Target, a DUF4177 domain-containing protein from Chloroflexota: MSDQTKWEYRVRTIGRFWGTGDEQIEATLNEWGEEGWEAINVYTPEGSGMVTIVAKRVLTSAVRRQRSMPGRE

Starting nanobody, numbered sequentially along the chain: QVQLQESGGGLVQAGGSLRLSCAASGRTSSIYLMGWFRQAPGTEREFVAAIFWSGGSAYYADSVKGRFTISIDKAKNTVYLQMNSLKPEDTAVYYCAADSSTSRNGVPDYWGQGTQVTVSS

Modelled complex:
Amino acid sequence: MSDQTKWEYRVRTIGRFWGTGDEQIEATLNEWGEEGWEAINVYTPEGSGMVTIVAKRVLTSAVRRQRSMPGRE
Amino acid sequence: QVQLQESGGGLVQAGGSLRLSCAASGRTSSIYLMGWFRQAPGTEREFVAAIFWSGGSAYYADSVKGRFTISIDKAKNTVYLQMNSLKPEDTAVYYCAADSSTSRNGVPDYWGQGTQVTVSS
């Protein structure tokens, strides 16, 4: 058991303007997966026609370095 | 601010092909998602295709899937839309759009001025 595991979170709402349906969600999840994000919840706010995705990833030394000194890619 | 400039529109016969380009300039490092929308007379602007800037994941509207391909050239800050097997129903003004990494409302932050595509039967 690791008491020192830290998480960072991303929340993004994707709406009908940038597309609809499963392909938009799948493309978003795959793109995020390339950056190390794991989706943990997907929900639709009532009456919105929009989808909100909540994801997490482990905050490591490599991730911290990337965040403080963004590289190309 | 990001500026978007479309090019490549024109008149083409049904069954033909056309490639649109959208060059981005300004604060392009903030771009997260780029894509194409289109609007025919008497209709609302509709989504066509999008591509994520960093990883290149792409997705399409059902009406163009299998016929259109979106791609990106990061070195030129340019997104392309290759349109094959064109139909008269594809006739529209095509708009380039971009979203920044800080946008959370799902509405494109930036728009181009549009380029006309006309597909004759």

All structures here were predicted, and every effect on binding was computed from those models rather than measured.

Trial 1 made A97S in CDR3 and ranked about level with the parent. Serine lay against the target's loop residue W18 just as alanine had, and the binder's P108 picked up a contact with the target's F17. The added hydroxyl seemed tolerated but brought no benefit, so A97 stayed.

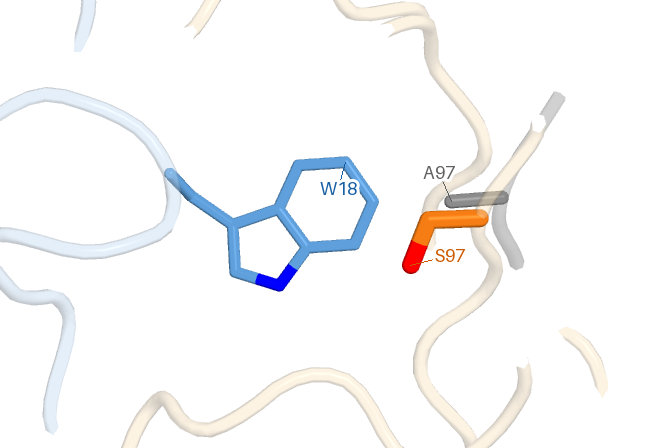
A97S beside the target's W18, with the old side chain in gray, the new one in orange and target residues in blue. Dashes in these pictures mark polar contacts in a single prediction; a bond that most other predictions lack is treated as absent in the text.

Trial 2 put A97W at the same position, and computed binding went down. The variant could not be placed confidently on the target. Since alanine and serine both fitted, a second indole probably had too little room next to the target's W18. The mutation was dropped.

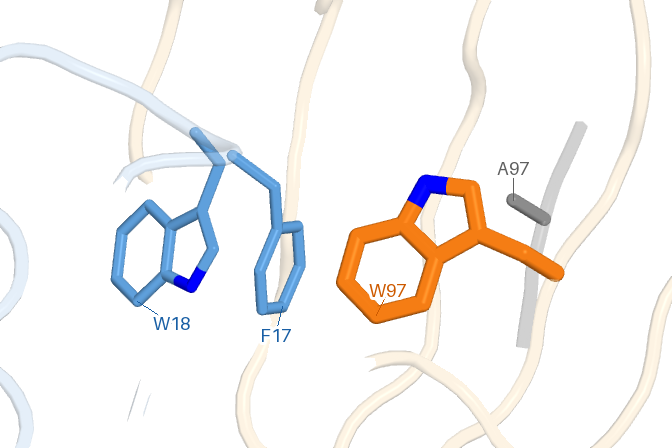
A97W with the target's F17 and W18.

Trial 3 combined L33W in CDR1 with S57Y in CDR2 and was predicted to bind worse. In the parent, L33 touched the target's W18, while S57 sat against A27 and E31 on the target's helix and hydrogen-bonded to E31. No reliable complex emerged. Either large ring could have crowded its site, and neither was kept.

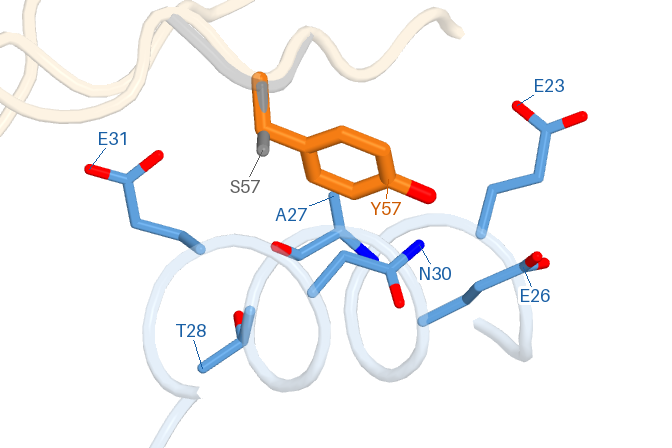
S57Y, with the variant laid onto the parent's pose, near target residues including A27, N30 and E31.

In trial 4, R104K and V107G, both in CDR3, sent computed binding far down. R104 had hydrogen-bonded to the backbone of the target's V11, and V107 had rested on the target's F17. The variant had no dependable pose. Lysine offers fewer hydrogen-bond donors than arginine, and glycine removes a hydrophobic side chain while loosening the loop, but the two effects could not be separated. Both mutations were discarded.

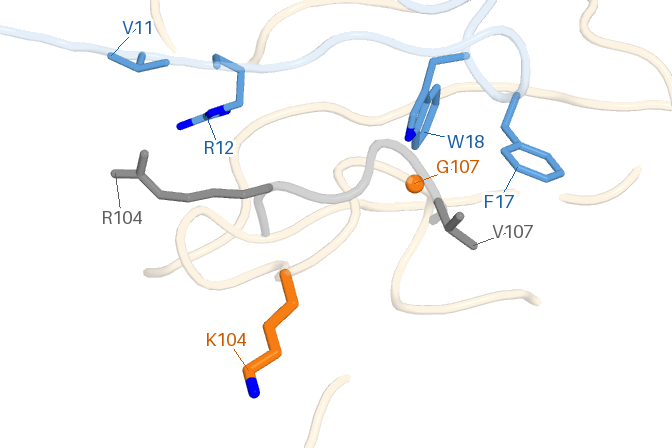
R104K and V107G, laid onto the parent's pose, with the target's V11, R12, F17 and W18.

Trial 5 tested S57D alone, which ranked far worse and was rejected. Serine had hydrogen-bonded to the target's E31 through both its side chain and its backbone. Aspartate would set a negative charge against that glutamate, and repulsion was a likely reason that no convincing complex formed.

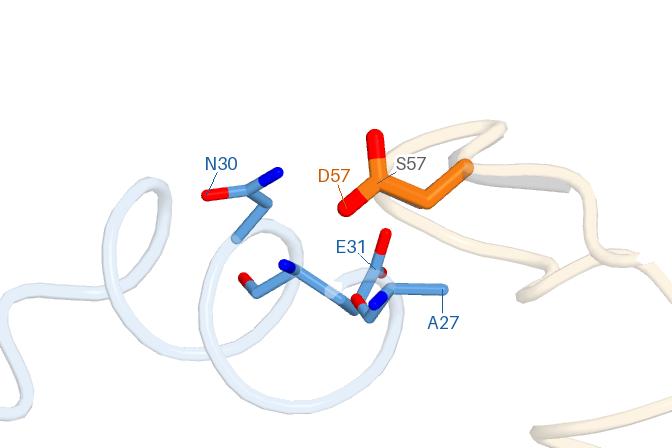
S57D, laid onto the parent's pose, with the target's A27, N30 and E31.

With F52G in CDR2, trial 6 was predicted to bind far worse. The phenyl ring had covered A27, T28 and E31 on the target's helix, and without it the binder's placement became uncertain. This suggested that the ring supplied important packing, although glycine may also have made CDR2 too flexible. F52 was retained.

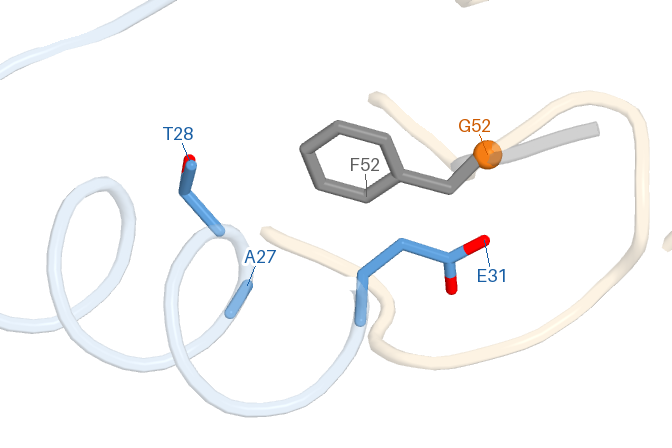
F52G, laid onto the parent's pose, with the target's A27, T28 and E31.

Trial 7 made S57H, and computed binding went up. Histidine gave up serine's hydrogen bonds to the target's E31 but still packed against A27 and E31, extended to N30 and E34, and hydrogen-bonded to E34. A ring that can donate a hydrogen bond without bringing negative charge appeared to suit this acidic helix face. The variant became the parent.

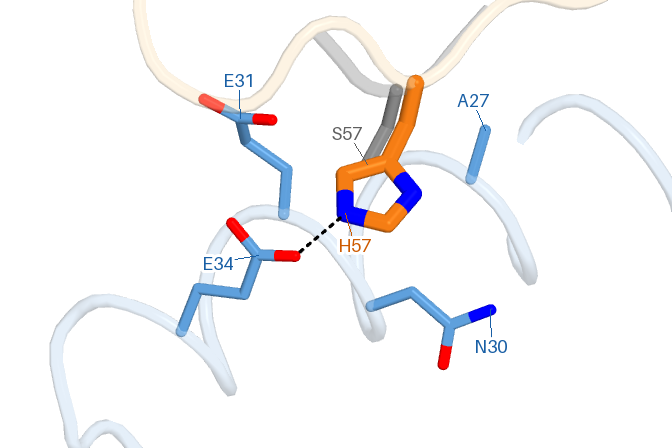
S57H with the target's A27, N30, E31 and E34.

Trial 8, G56A in CDR2, ranked worse. Glycine and alanine each only grazed the target's E31, but their neighbours changed: the binder's G55 lost its backbone hydrogen bond to E31, and S54 gained a hydrogen bond to it. Glycine may have allowed a backbone shape that alanine disfavored, and it stayed.

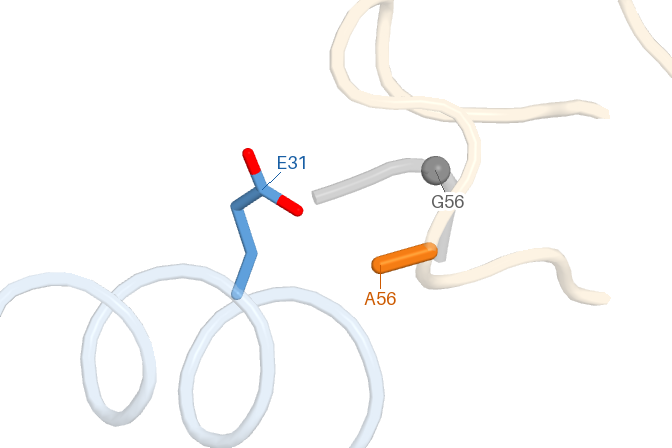
G56A beside the target's E31.

Trial 9 paired Y32H in CDR1 with H57T, and computed binding fell. The binder's Y32 had packed against the target's R12 and hydrogen-bonded to the target's W32, whereas the shorter histidine held no lasting contact. Threonine at 57 behaved like the original serine, bonding to the target's E31 but no longer reaching N30 or E34. Either loss could have mattered, and the parent was unchanged.

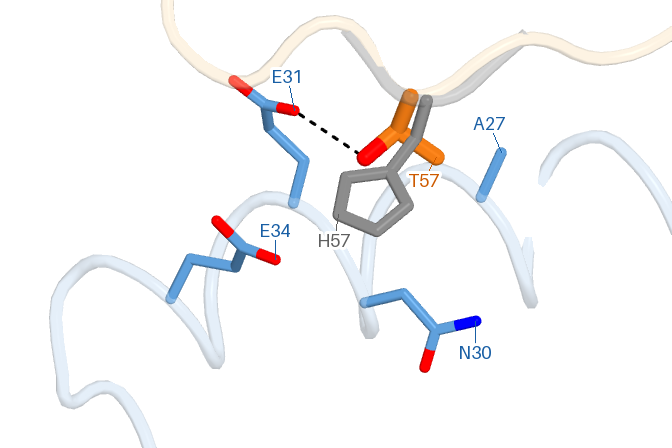
H57T with the target's A27, N30, E31 and E34.

In trial 10, P108G in CDR3 left computed binding essentially unchanged. Proline had lain against the target's F17 and W18, which glycine hardly reached. The binder's V107 also lost its contact with F17, but W111 gained one, perhaps making up the difference. P108 remained.

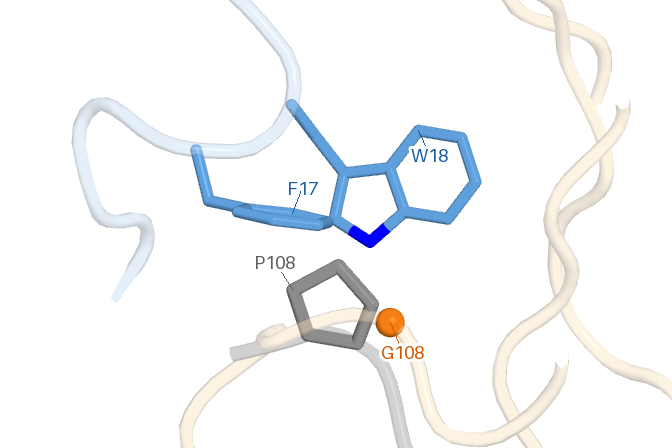
P108G with the target's F17 and W18.

Trial 11 introduced R104L and was predicted to bind better. In this parent, arginine only brushed R12 and T13 on the target's strand, while leucine packed against the target's I14 and W18. The binder's T102 gained a hydrogen bond to R12 and its N105 met T13, although its Y32 stopped packing on R12 and its H57 on E34. A nonpolar side chain plausibly suited this patch better than a positive one near the target's own arginine. L104 was carried forward.

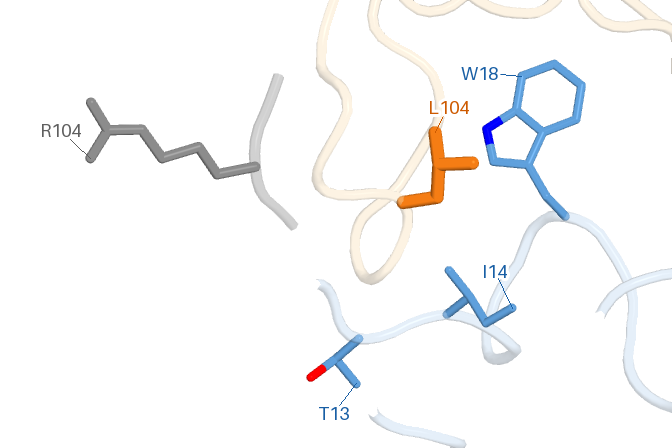
R104L, with the old binder laid onto the new pose, beside the target's T13, I14 and W18.

Trial 12, S29A in CDR1, ranked about the same. Neither residue made a persistent contact with the target. The binder's L104 lost its contact with the target's W18 at no evident cost, and the mutation was not adopted.

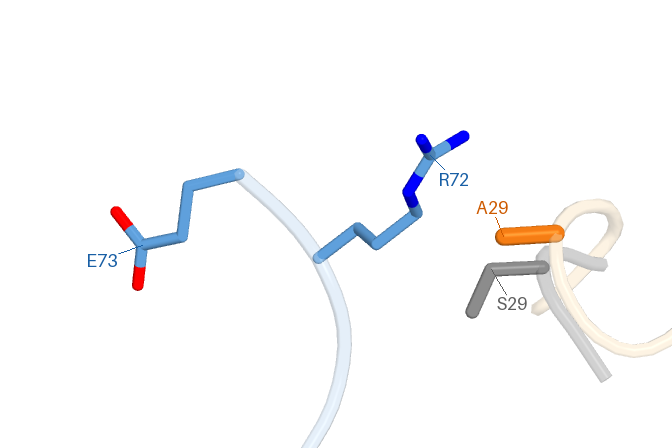
S29A with the target's R72 and E73.

Computed binding went far down in trial 13, which made Y59Q in CDR2. Tyrosine had bridged the target's loop and helix, hydrogen-bonding to the backbone of W18 and packing against W18, E23, Q24 and A27. The glutamine variant found no reliable pose. Glutamine can form hydrogen bonds too, so the ring's broad surface and reach were probably what it lacked. Y59 stayed.

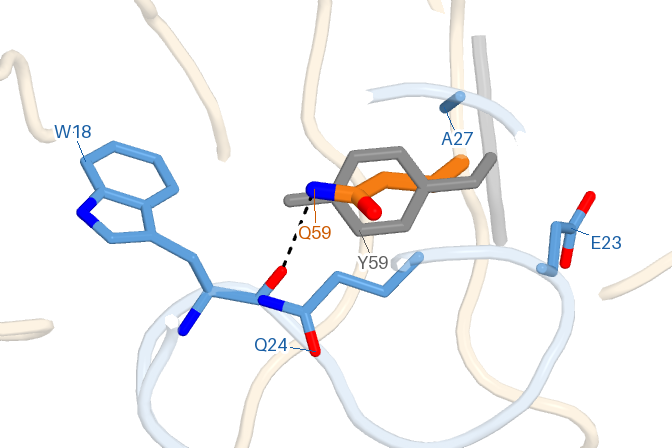
Y59Q with the target's W18, E23, Q24 and A27.

Trial 14 combined G55F in CDR2 with G106D in CDR3 and ranked better. F55 kept glycine's backbone hydrogen bond to the target's E31 and added packing against E31, E34 and E35, whose side-chain carbons can support a ring. G106 had only skimmed the target's F17 and W18. D106 packed against I14 and W18, hydrogen-bonded to Q24 and to the backbone from G15 through W18, and made a backbone-to-backbone bond with F17. A carboxylate is well suited to accepting bonds from a loop's backbone NH groups.

Nearby, the binder's L104 shifted from the target's W18 to R12 and its P108 met F17, while T102 and N105 lost their contacts with the target's strand. Neither mutation could be credited alone, and both entered the parent.

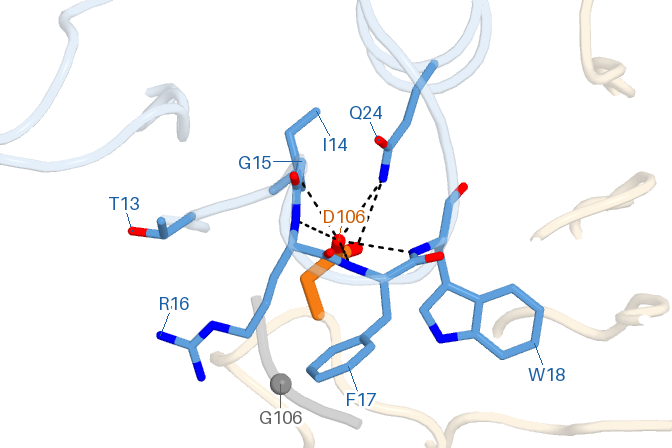
G106D, with the old binder laid onto the new pose, beside the target's T13 through W18 and Q24.

Trial 15 made D99E in CDR3 and was predicted to bind about as well as the parent. The longer side chain kept its packing against the target's W18, hydrogen-bonded to it, and reached the target's R12 to form a salt bridge. Meanwhile the binder's D106 lost its bond to the W18 backbone. The gains and the loss may have offset each other, and D99 was kept.

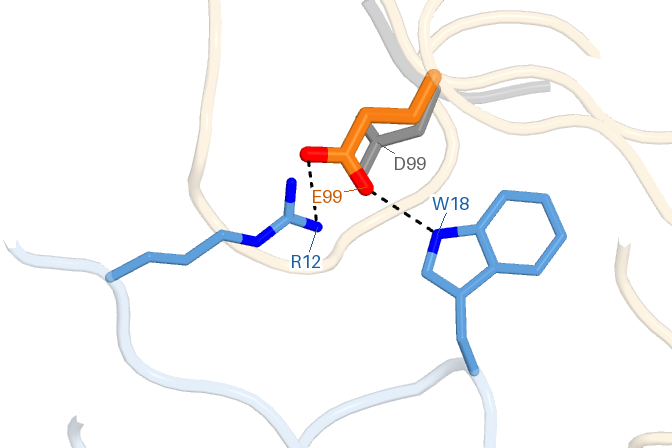
D99E with the target's R12 and W18.

In trial 16, S103N in CDR3 produced no real change in rank. Serine had scarcely touched the target's R12, and the asparagine variant hydrogen-bonded to it through the binder's backbone. That bond did not involve the new side chain and gave no apparent advantage, so S103 stayed.

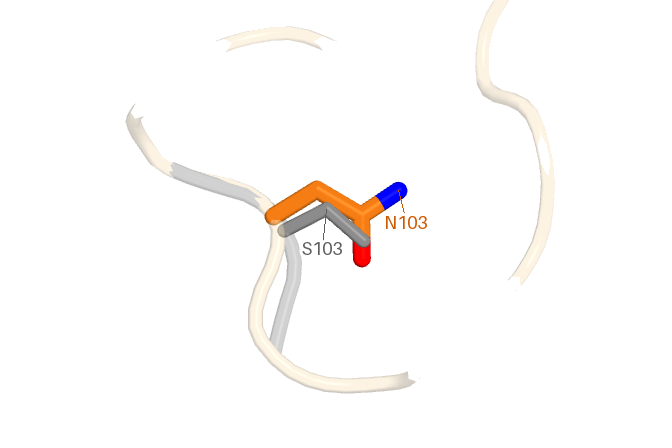
S103N, with no target residue close enough to be drawn.

Trial 17 tested D106S, and computed binding held roughly steady. Serine lost the whole hydrogen-bond network with the target's loop and Q24, along with the packing on I14 and W18, and only grazed F17. The binder's P108 also lost its contact with F17. The contacts did not explain why this cost so little. The result suggested that aspartate was not essential and that F55 may have supplied much of the gain in trial 14, though G55F was never tested alone. D106 remained.

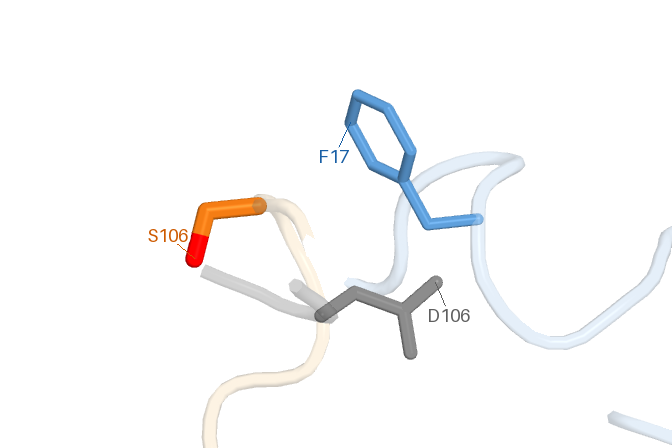
D106S, with the old binder laid onto the new pose, beside the target's F17.

The best design came from trial 14 and carried G55F, S57H, R104L and G106D. It was predicted to bind far better than the starting nanobody, with moderate confidence in the modelled interface.

Final sequence: QVQLQESGGGLVQAGGSLRLSCAASGRTSSIYLMGWFRQAPGTEREFVAAIFWSFGHAYYADSVKGRFTISIDKAKNTVYLQMNSLKPEDTAVYYCAADSSTSLNDVPDYWGQGTQVTVSS

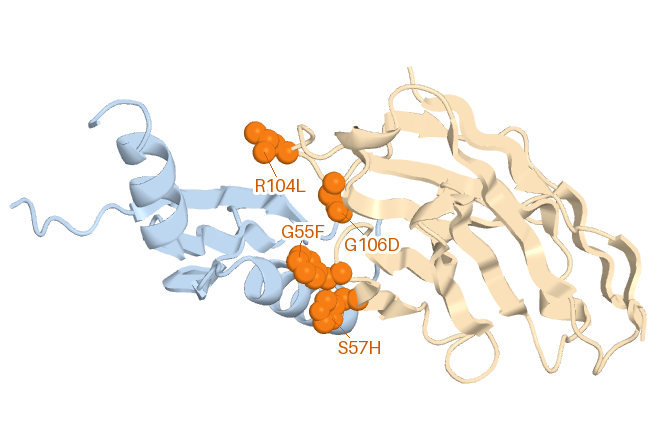
The whole final complex, with the target in pale blue, the binder in pale orange and the side chains that differ from the start as orange spheres.

The predictions favored a binder that enclosed the target's F17–W18 loop while covering the adjacent acidic helix. Binder residues L33, F37, F47, A50, A97, D99, V107 and P108 lined the site for that loop, with position 97 accepting small side chains. On the helix, the aromatic F52 and Y59 had the strongest support, since replacing either alone sharply lowered computed binding. Histidine was the best residue tried at 57, glycine was preferred to alanine at 56, and F55 added packing as part of a favorable pair. The binder's K65 formed a salt bridge with the target's E23 but was not tested. Along the target's strand, the models favored nonpolar leucine over arginine at binder position 104, with the binder's Y32 nearby bonding to the target's R12 and W32.

The predictions argued against tryptophan at 97, negative charge at 57, and removing the rings at 52 or 59. Extra polar contacts from positions 99, 103 and 106 made little difference to computed binding, so a new hydrogen bond or salt bridge was not in itself a sign of a better design.